The target is an EF-Tu/IF-2/RF-3 family GTPase from Timonella senegalensis, and the sequence used here may be only one domain of it. Proteins of this family help drive protein synthesis.

Target sequence: MGWFTRRKAEAPTVPGVPFVFLVEDLFIITGRGQVFTGKVESGTIAVGQRVNVNVSGHNFPAVVSGLEKFAEKATAASAGEVVGVLLKGLDPEAVPRVTLGSDNYIDASAIKNIQITQA

The binder was a 73-residue minibinder.

Starting design: QLPGDSPEEGSYLINRMVRAVLEMLRRGEREEAKRLIRATLDLIDRFQRHWSEPDDQKFLDEQRAILERYLAQ

Here is the predicted structure of the unmutated complex.
Amino acid sequence: MGWFTRRKAEAPTVPGVPFVFLVEDLFIITGRGQVFTGKVESGTIAVGQRVNVNVSGHNFPAVVSGLEKFAEKATAASAGEVVGVLLKGLDPEAVPRVTLGSDNYIDASAIKNIQITQA
Amino acid sequence: QLPGDSPEEGSYLINRMVRAVLEMLRRGEREEAKRLIRATLDLIDRFQRHWSEPDDQKFLDEQRAILERYLAQ
């Protein structure tokens, strides 16, 4: 009776598998860095993948350092899933910001122009 | 233990609320901003009582400090 098969190991990283992640929001969280929340439109995004962060037509390379799904850590996410993507190596200038006095915050109006795709 | 709110989702919420405060202040919406500051500070107080990790407390302290500067103005 095999309708219930479970694999024990973590999902491997699959470089070069096409995916599109549509960014809906972006947060800067102490201890976790920048978290890009949104939805996987197509394909599968996984920890360890090299990605391009497209911001208004400009690509910034990065690596997926973590995924947060339903407030839990995950190693991969597939089309239709809503997740937070943590990145490493992303150029700080990729993140659109606004200044008020001495405070810097994310420019929410620019977030809708961000996509993450396989590198 | 905590009644439902994770530090991951709670930190998204706090960050979004603080961003909204700063945008209201930038647009000159002072009284609306002050109301949101007070609501956000209450939520930070709740999270500080329930979250345990040092980095989560540091994040909340940082957000509180921003809000308190503007509440005094």
């Amino acid at each position: 009776m095999g309708w219930f098969t479970r694999r024990k190991a973590e999902a491997p990283t699959v470089p070069g598998v096409p995916f599109v992640f549509l960014v809906e929001d972006l947060f800067i969280i102490t201890g976790r860095g920048q978290v890009f929340t949104g939805k996987v439109e197509s394909g599968t995004i996984a920890v360890g993948q090299r990605v391009n962060v497209n911001v208004s037509g400009h690509n910034f390379p990065a690596v997926v350092s973590g995924l947060e799904k339903f407030a839990e850590k995950a190693t991969a996410a597939s089309a239709g899933e809503v997740v937070g993507v943590l990145l490493k190596g992303l150029d700080p200038e990729a993140v659109p910001r606004v200044t008020l006095g001495s405070d810097n915050y994310i420019d929410a109006s620019a977030i809708k122009n961000i996509q993450i795709t396989q590198a | 233990q905590l009644p439902g709110d994770s530090p991951e989702e709670g930190s998204y919420l706090i960050n979004r609320m603080v961003r909204a405060v700063l945008e209201m202040l930038r647009r000159g919406e002072r009284e609306e901003a002050k109301r949101l500051i007070r609501a956000t500070l209450d939520l930070i107080d709740r999270f500080q009582r329930h979250w345990s990790e040092p980095d989560d407390q540091k994040f909340l302290d940082e957000q509180r400090a921003i809000l308190e500067r503007y509440l005094a103005q």

Its first and third helices lay against the target, while the middle helix made no direct contact. Most of the surface they covered was strand, with a loop around the target's Thr30 and Gly31. Helix 1 ran from the target's Arg32 and Ala71, past Phe27 and Ile29, to Leu100 and Tyr105. Along the way, binder Arg16 and Arg19 formed salt bridges with target Asp25. Helix 3 reached target Thr30 through Lys58, Phe59 and Glu62, and target Asp103 through Arg69 and Tyr70.

Everything below, shapes and binding effects alike, was calculated; none of it was tested at the bench, and whether any of these designs binds is unknown. Each step was compared with the baseline, meaning the best design so far.

## Step 1: positions 12 and 59

The edits were Y12M on helix 1 and F59H on helix 3. Tyr12 had packed on target Phe27, Val35 and Thr37 and hydrogen-bonded to target Glu68. Phe59 had packed on target Ile29 and Thr30.

Together the edits were predicted to strengthen binding, and the double variant became the baseline. Met12 kept only the packing on target Phe27. His59 kept both of its neighbors and added hydrogen bonds to the side chain and backbone of target Thr30. A polar ring probably suited that threonine better than a purely apolar one, but the pair was never split, so neither edit can claim the gain.

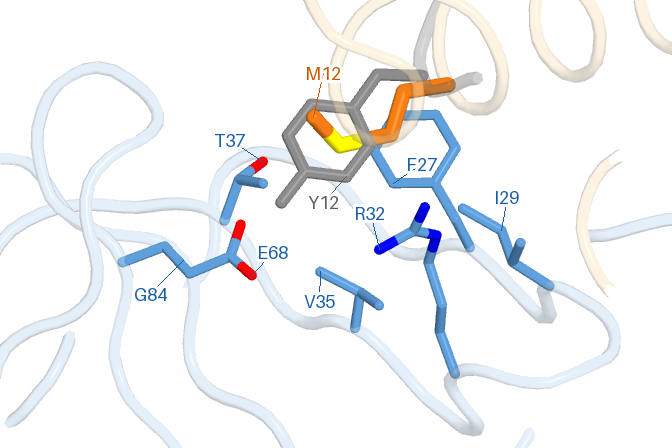
Y12M, with the old side chain in gray, the new one in orange and target residues including Phe27, Val35, Thr37 and Glu68 in blue. In every panel, a dashed line is a polar contact in that particular model; the discussion ignores those that don't recur across predictions.

## Step 2: positions 55 and 56

D55Y and D56Y changed two neighboring acids on helix 3. Asp55 had packed on target Gly31, and Asp56 had formed a salt bridge with target Arg32.

This pair was predicted to weaken binding, so the baseline stood. Tyr55 shifted to pack on target Arg32, while Tyr56 found no lasting partner. The likely cost was the negative charge that had paired with the arginine, although the step does not separate the two edits.

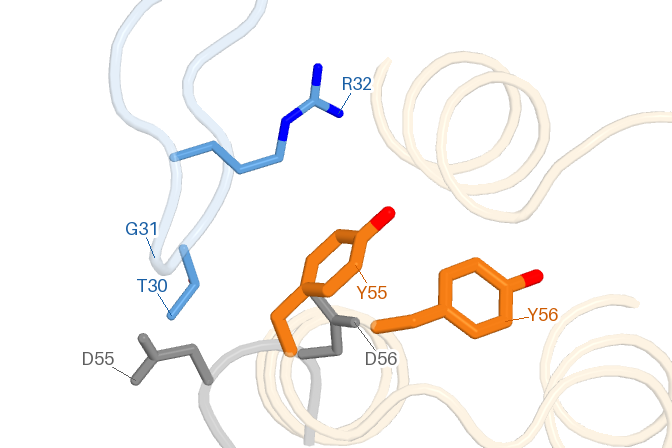
D55Y and D56Y beside target Thr30, Gly31 and Arg32.

## Step 3: positions 16 and 69

Here R16F on helix 1 was combined with R69Y on helix 3. In the baseline, Arg16 packed on target Phe27, and Arg69 held a salt bridge with target Asp103.

Binding was predicted to weaken greatly, and the baseline was kept. The model did not settle on a trustworthy arrangement, so no new contacts can be read. Each edit removed a positive charge near an acidic target residue, Asp25 or Asp103, which may be why the pair failed.

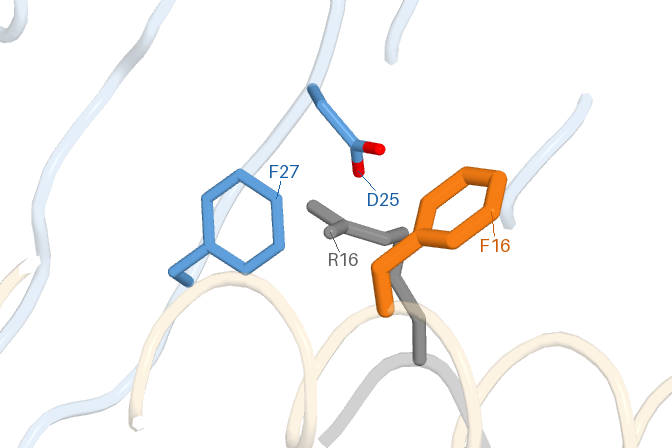
R16F beside target Asp25 and Phe27.

## Step 4: position 15

N15Q lengthened a side chain in the middle of helix 1 by one carbon. Asn15 had hydrogen-bonded to the backbone of target Ile28.

The edit was predicted to leave binding about the same, and the baseline did not change. Gln15 made the same backbone hydrogen bond and also packed on target Phe27. Since both residues carry the same amide group, it is reasonable that one could stand in for the other.

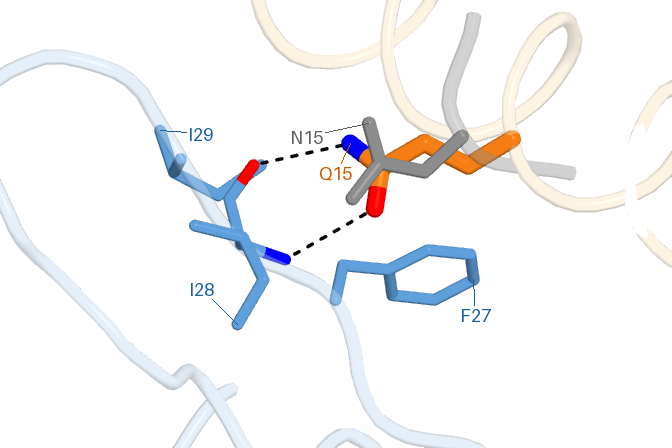
N15Q beside target Phe27, Ile28 and Ile29.

## Step 5: positions 62 and 70

E62Q and Y70F both fell on helix 3. Glu62 had hydrogen-bonded to target Thr30. Tyr70 had packed on target Leu100 and Asp103, with hydrogen bonds to Asp103 and to the backbone of Leu100.

A large weakening of binding was predicted, and the baseline stayed. Gln62 still hydrogen-bonded to Thr30. Phe70 kept the packing but, lacking the hydroxyl, lost both hydrogen bonds. That loss is the more visible one, but the edits were not tested apart. Binder Glu23 also lost its hydrogen bond to target Tyr105.

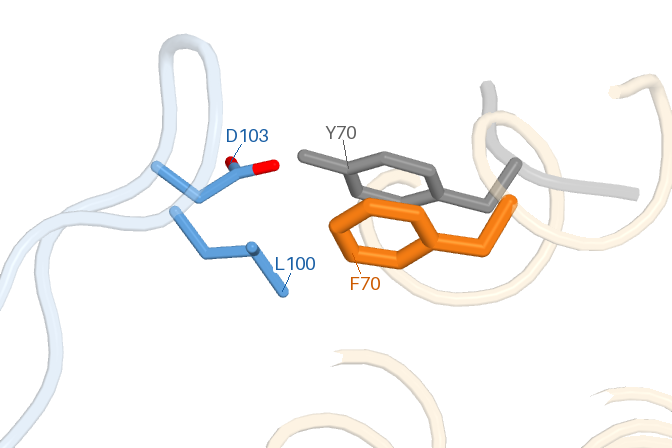
Y70F beside target Leu100 and Asp103.

## Step 6: positions 26 and 70

R26I, toward the end of helix 1, came with Y70W on helix 3. Arg26 had packed on target Leu100 and hydrogen-bonded to target Tyr105. Tyr70 had the contacts described in the previous step.

The combination was predicted to weaken binding by a wide margin, so it was not carried forward. Ile26 made no lasting contact. Trp70 still packed on Leu100 and hydrogen-bonded to Asp103, but no longer to the Leu100 backbone. An uncharged, shorter residue at 26 probably could not replace the arginine, though how much each edit cost remains open.

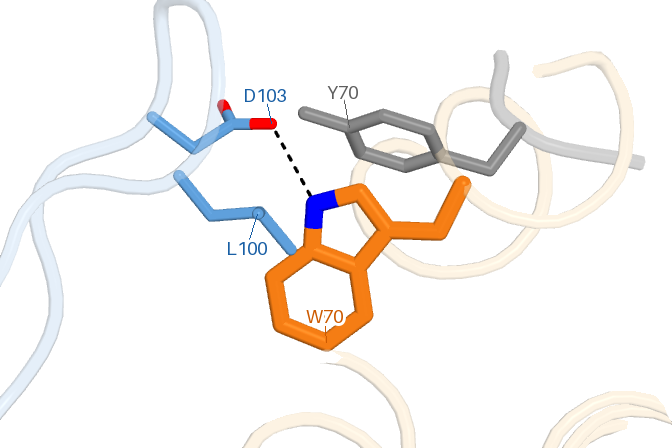
Y70W beside target Leu100 and Asp103.

## Step 7: positions 56 and 62

D56H and E62V replaced two acids on helix 3. Asp56 had its salt bridge with target Arg32, and Glu62 its hydrogen bond to target Thr30.

Predicted binding dropped sharply, and the baseline held. His56 touched nothing steadily, and Val62 only grazed Thr30. Valine cannot make a side-chain hydrogen bond, and the salt bridge was gone as well; either loss, or both, could lie behind the result.

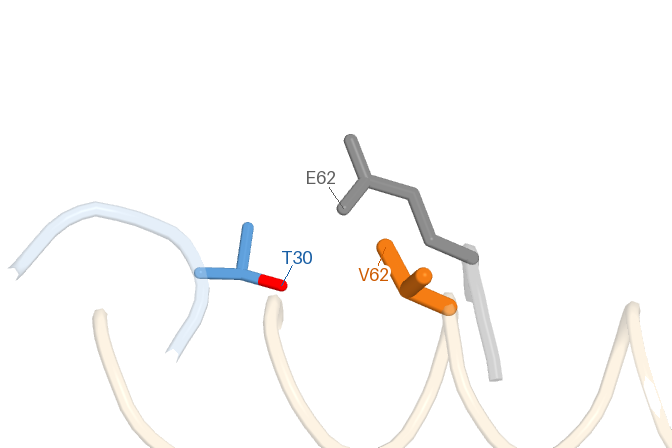
E62V beside target Thr30.

## Step 8: position 70

Y70K tested position 70 alone, exchanging an aromatic ring for a flexible, positively charged chain. Tyr70 still had its packing on target Leu100 and Asp103 and its two hydrogen bonds.

No real change in binding was predicted, and the baseline remained. Lys70 kept the hydrogen bond to the Leu100 backbone and formed a salt bridge with Asp103, but gave up the packing on Leu100. The new charge pair probably made up for the lost ring.

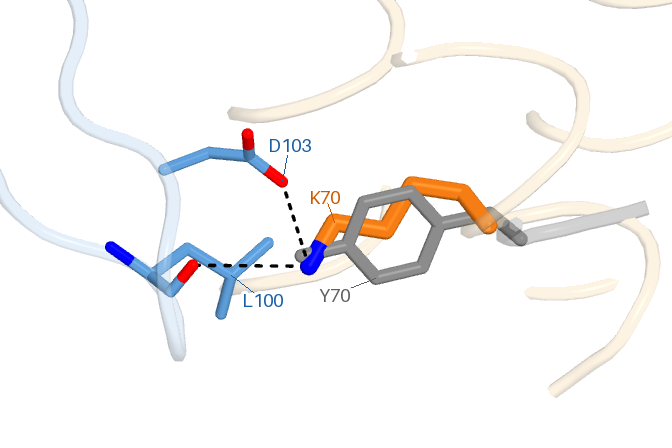
Y70K beside target Leu100 and Asp103.

## Step 9: position 19

R19A cut back a long side chain in the middle of helix 1. Arg19 had formed a salt bridge with target Asp25 and packed on target Tyr105.

This edit was predicted to weaken binding, leaving the baseline in place. Ala19 still packed on Tyr105 but could not pair with Asp25. Binder Arg16 took up a salt bridge with that aspartate, apparently without making good the loss.

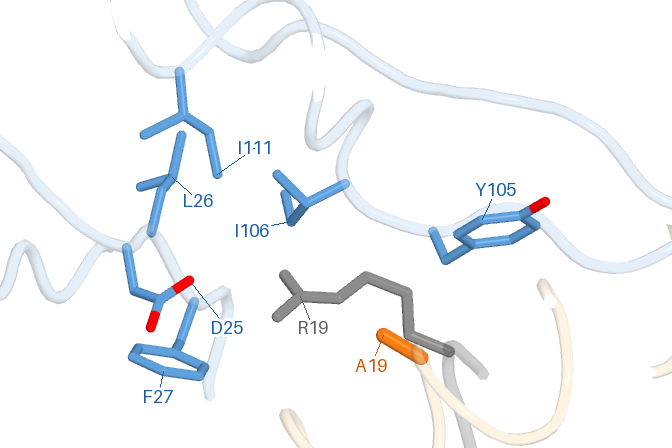
R19A beside target residues including Asp25, Tyr105 and Ile106.

## Step 10: positions 7 and 69

P7A, near the start of helix 1, was paired with R69H on helix 3. Pro7 had only brushed target Arg32, while Arg69 held its salt bridge with target Asp103.

Much weaker binding was predicted, and the baseline stood. No dependable arrangement emerged, so the new contacts are unknown. Histidine is shorter than arginine and often uncharged, which may have cost the salt bridge, but P7A could also have contributed.

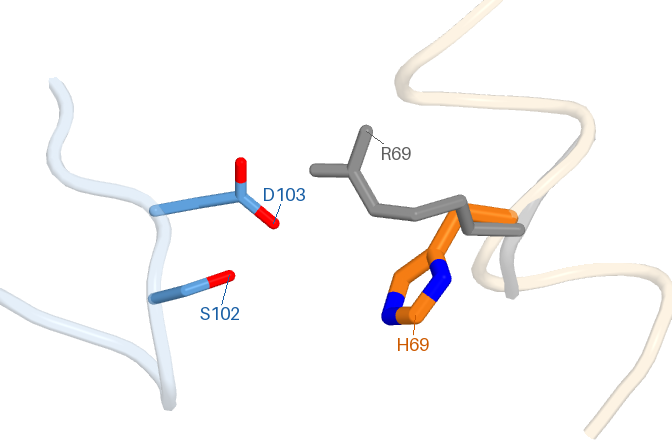
R69H, laid onto the earlier design's pose, beside target Ser102 and Asp103.

## Step 11: positions 8 and 26

E8D and R26N both shortened side chains on helix 1. Glu8 had packed on target Arg32 and formed a salt bridge with it, while lying close to the like charge of target Glu68. Arg26 had packed on target Leu100 and hydrogen-bonded to target Tyr105.

Together they were predicted to weaken binding, and the baseline was retained. Asp8 kept the salt bridge, but also the like charge near Glu68. Asn26 made only slight contact with target Val98, Leu100 and Tyr105. It was probably too short to do the arginine's work, though the step does not isolate it.

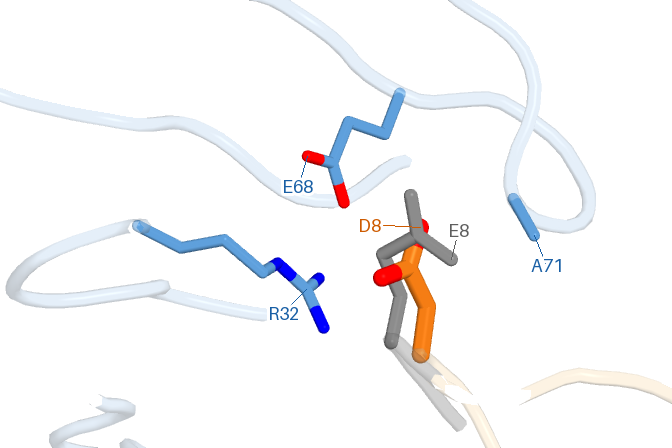
E8D beside target Arg32, Glu68 and Ala71.

## Step 12: position 19

R19D reversed the charge at position 19, where Arg19 had its salt bridge with target Asp25 and packed on target Tyr105.

The edit was predicted to weaken binding greatly, more than R19A had, and the baseline stayed. No reliable arrangement was found. An acid facing Asp25 would bring two negative charges together, which probably explains why this was worse than simply removing the arginine.

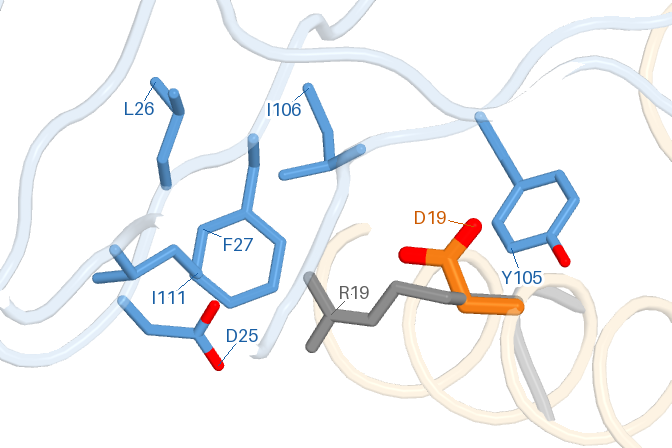
R19D, laid onto the earlier design's pose, beside target residues including Asp25, Tyr105 and Ile106.

## Step 13: position 7

P7R put a long, positively charged side chain near the start of helix 1, where Pro7 had just brushed target Arg32.

Binding was predicted to weaken, so the baseline was unchanged. Arg7 made no steady contact, and binder Asp56 lost its salt bridge with Arg32. A second positive charge near that arginine was probably unwelcome.

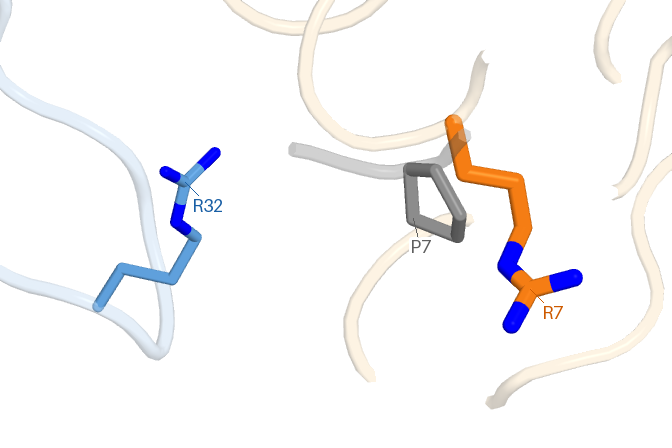
P7R beside target Arg32.

## Step 14: positions 7 and 59

P7I on helix 1 was joined by H59F on helix 3. Pro7 still had only its light touch on target Arg32. His59 had packed on target Ile29 and Thr30 and hydrogen-bonded to Thr30's side chain and backbone.

The pair was predicted to weaken binding, and the baseline remained. Ile7 also touched Arg32 lightly. Phe59 packed on Ile29 alone, without the hydrogen bonds. Losing those polar contacts is a plausible cause, but P7I may have played a part.

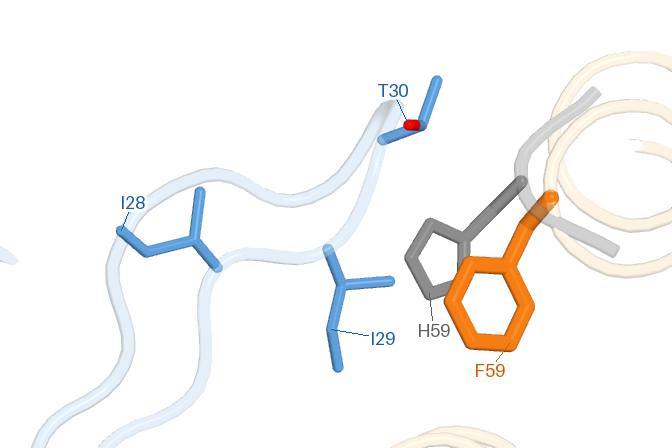
H59F beside target Ile28, Ile29 and Thr30.

## Step 15: position 8

E8L replaced an acid near the start of helix 1 with an apolar residue. Glu8 had packed on target Arg32 and paired with its charge, but also lay close to target Glu68.

The edit was predicted to strengthen binding, and the design with Leu8 became the baseline. Leu8 packed on target Arg32, Val35 and Glu68. Relief from the like charge, together with the added apolar contact, probably outweighed the lost salt bridge.

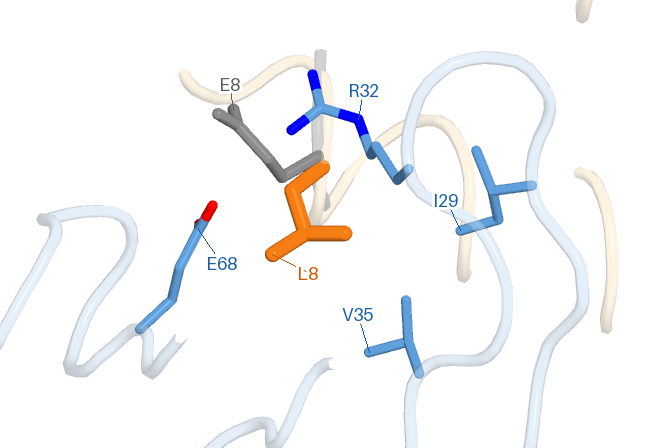
E8L beside target Ile29, Arg32, Val35 and Glu68.

## Step 16: position 23

E23N shortened a side chain on helix 1 and removed its charge. Glu23 had hydrogen-bonded to target Tyr105.

Weaker binding was predicted, and the baseline with Leu8 was kept. Yet Asn23 preserved the hydrogen bond and also packed on Tyr105. The contacts do not explain this result.

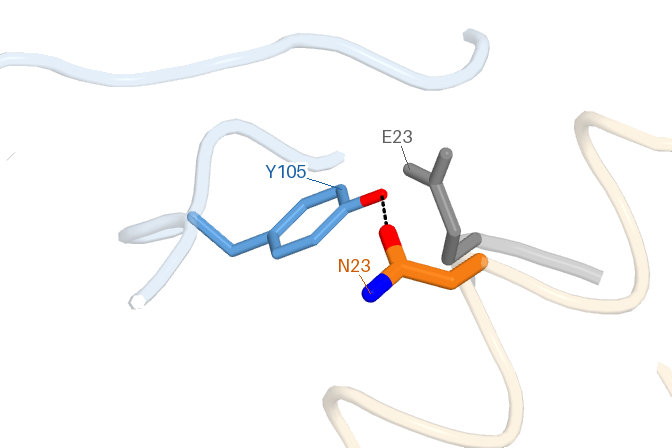
E23N beside target Tyr105.

## Step 17: positions 23 and 59

E23I on helix 1 and H59I on helix 3 placed branched apolar side chains at two polar positions. Glu23 had hydrogen-bonded to target Tyr105; His59 had packed on target Ile29 and Thr30 and made two hydrogen bonds to Thr30.

Binding was predicted to weaken greatly, so the baseline was not replaced. Ile23 packed on Tyr105, and Ile59 kept its packing, but all the hydrogen bonds were gone. Apolar side chains probably could not replace them, though the two losses cannot be weighed separately.

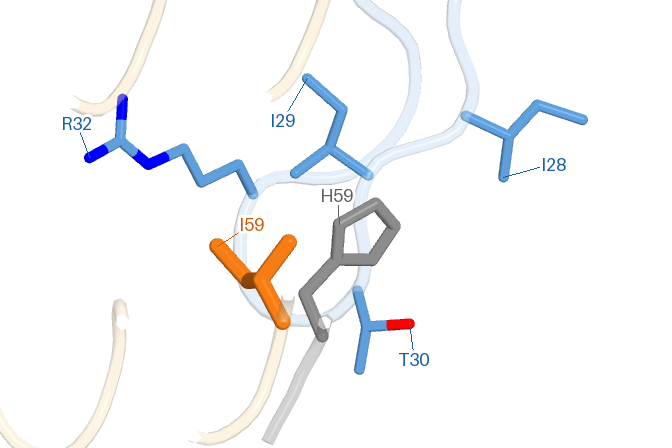
H59I beside target Ile28, Ile29, Thr30 and Arg32.

## The overall best

The best design was the one from step 15, carrying Y12M, F59H and E8L. Its binding was predicted to be far stronger than that of the starting design.

Final design: QLPGDSPLEGSMLINRMVRAVLEMLRRGEREEAKRLIRATLDLIDRFQRHWSEPDDQKHLDEQRAILERYLAQ

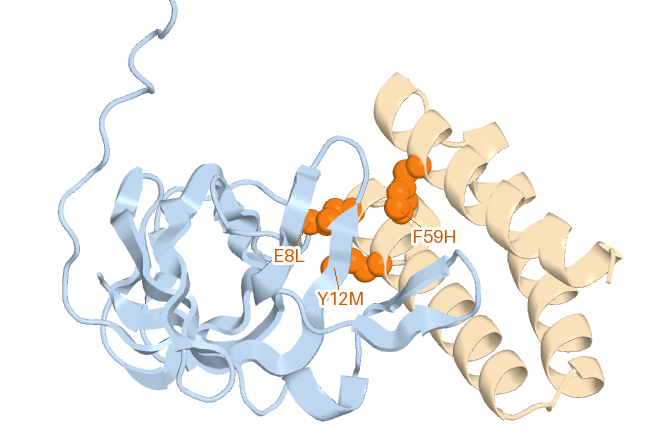
The whole final complex, with the target in pale blue, the binder in pale orange and the side chains that differ from the start as orange spheres.

## What this target wants from a binder

The predictions favor a helix 1 that is apolar where it meets target Phe27, Val35 and the side of Arg32. Leu8 has the clearest support, because it was tested alone. Met12 arrived together with His59, so its own value is uncertain.

Position 19 calls for arginine to pair with target Asp25: alanine was predicted to be worse and aspartate far worse. Position 15 needs an amide that reaches the Ile28 backbone, and Asn or Gln served about equally. At position 70, Tyr and Lys were nearly interchangeable, both making polar contact with target Asp103.

Other preferences are less certain. Arg16, Arg26 and Arg69, the acids at 55, 56 and 62, and His59 all looked worth keeping, but their replacements were tried only in pairs. Glu23 was favored over Asn for reasons the contacts do not show. Pro7 was best left alone, with Arg the one replacement tested singly.

The predictions advise against negative charge facing Asp25 or crowding Glu68, extra positive charge near Arg32, and apolar side chains that give up hydrogen bonds to Thr30 or Tyr105.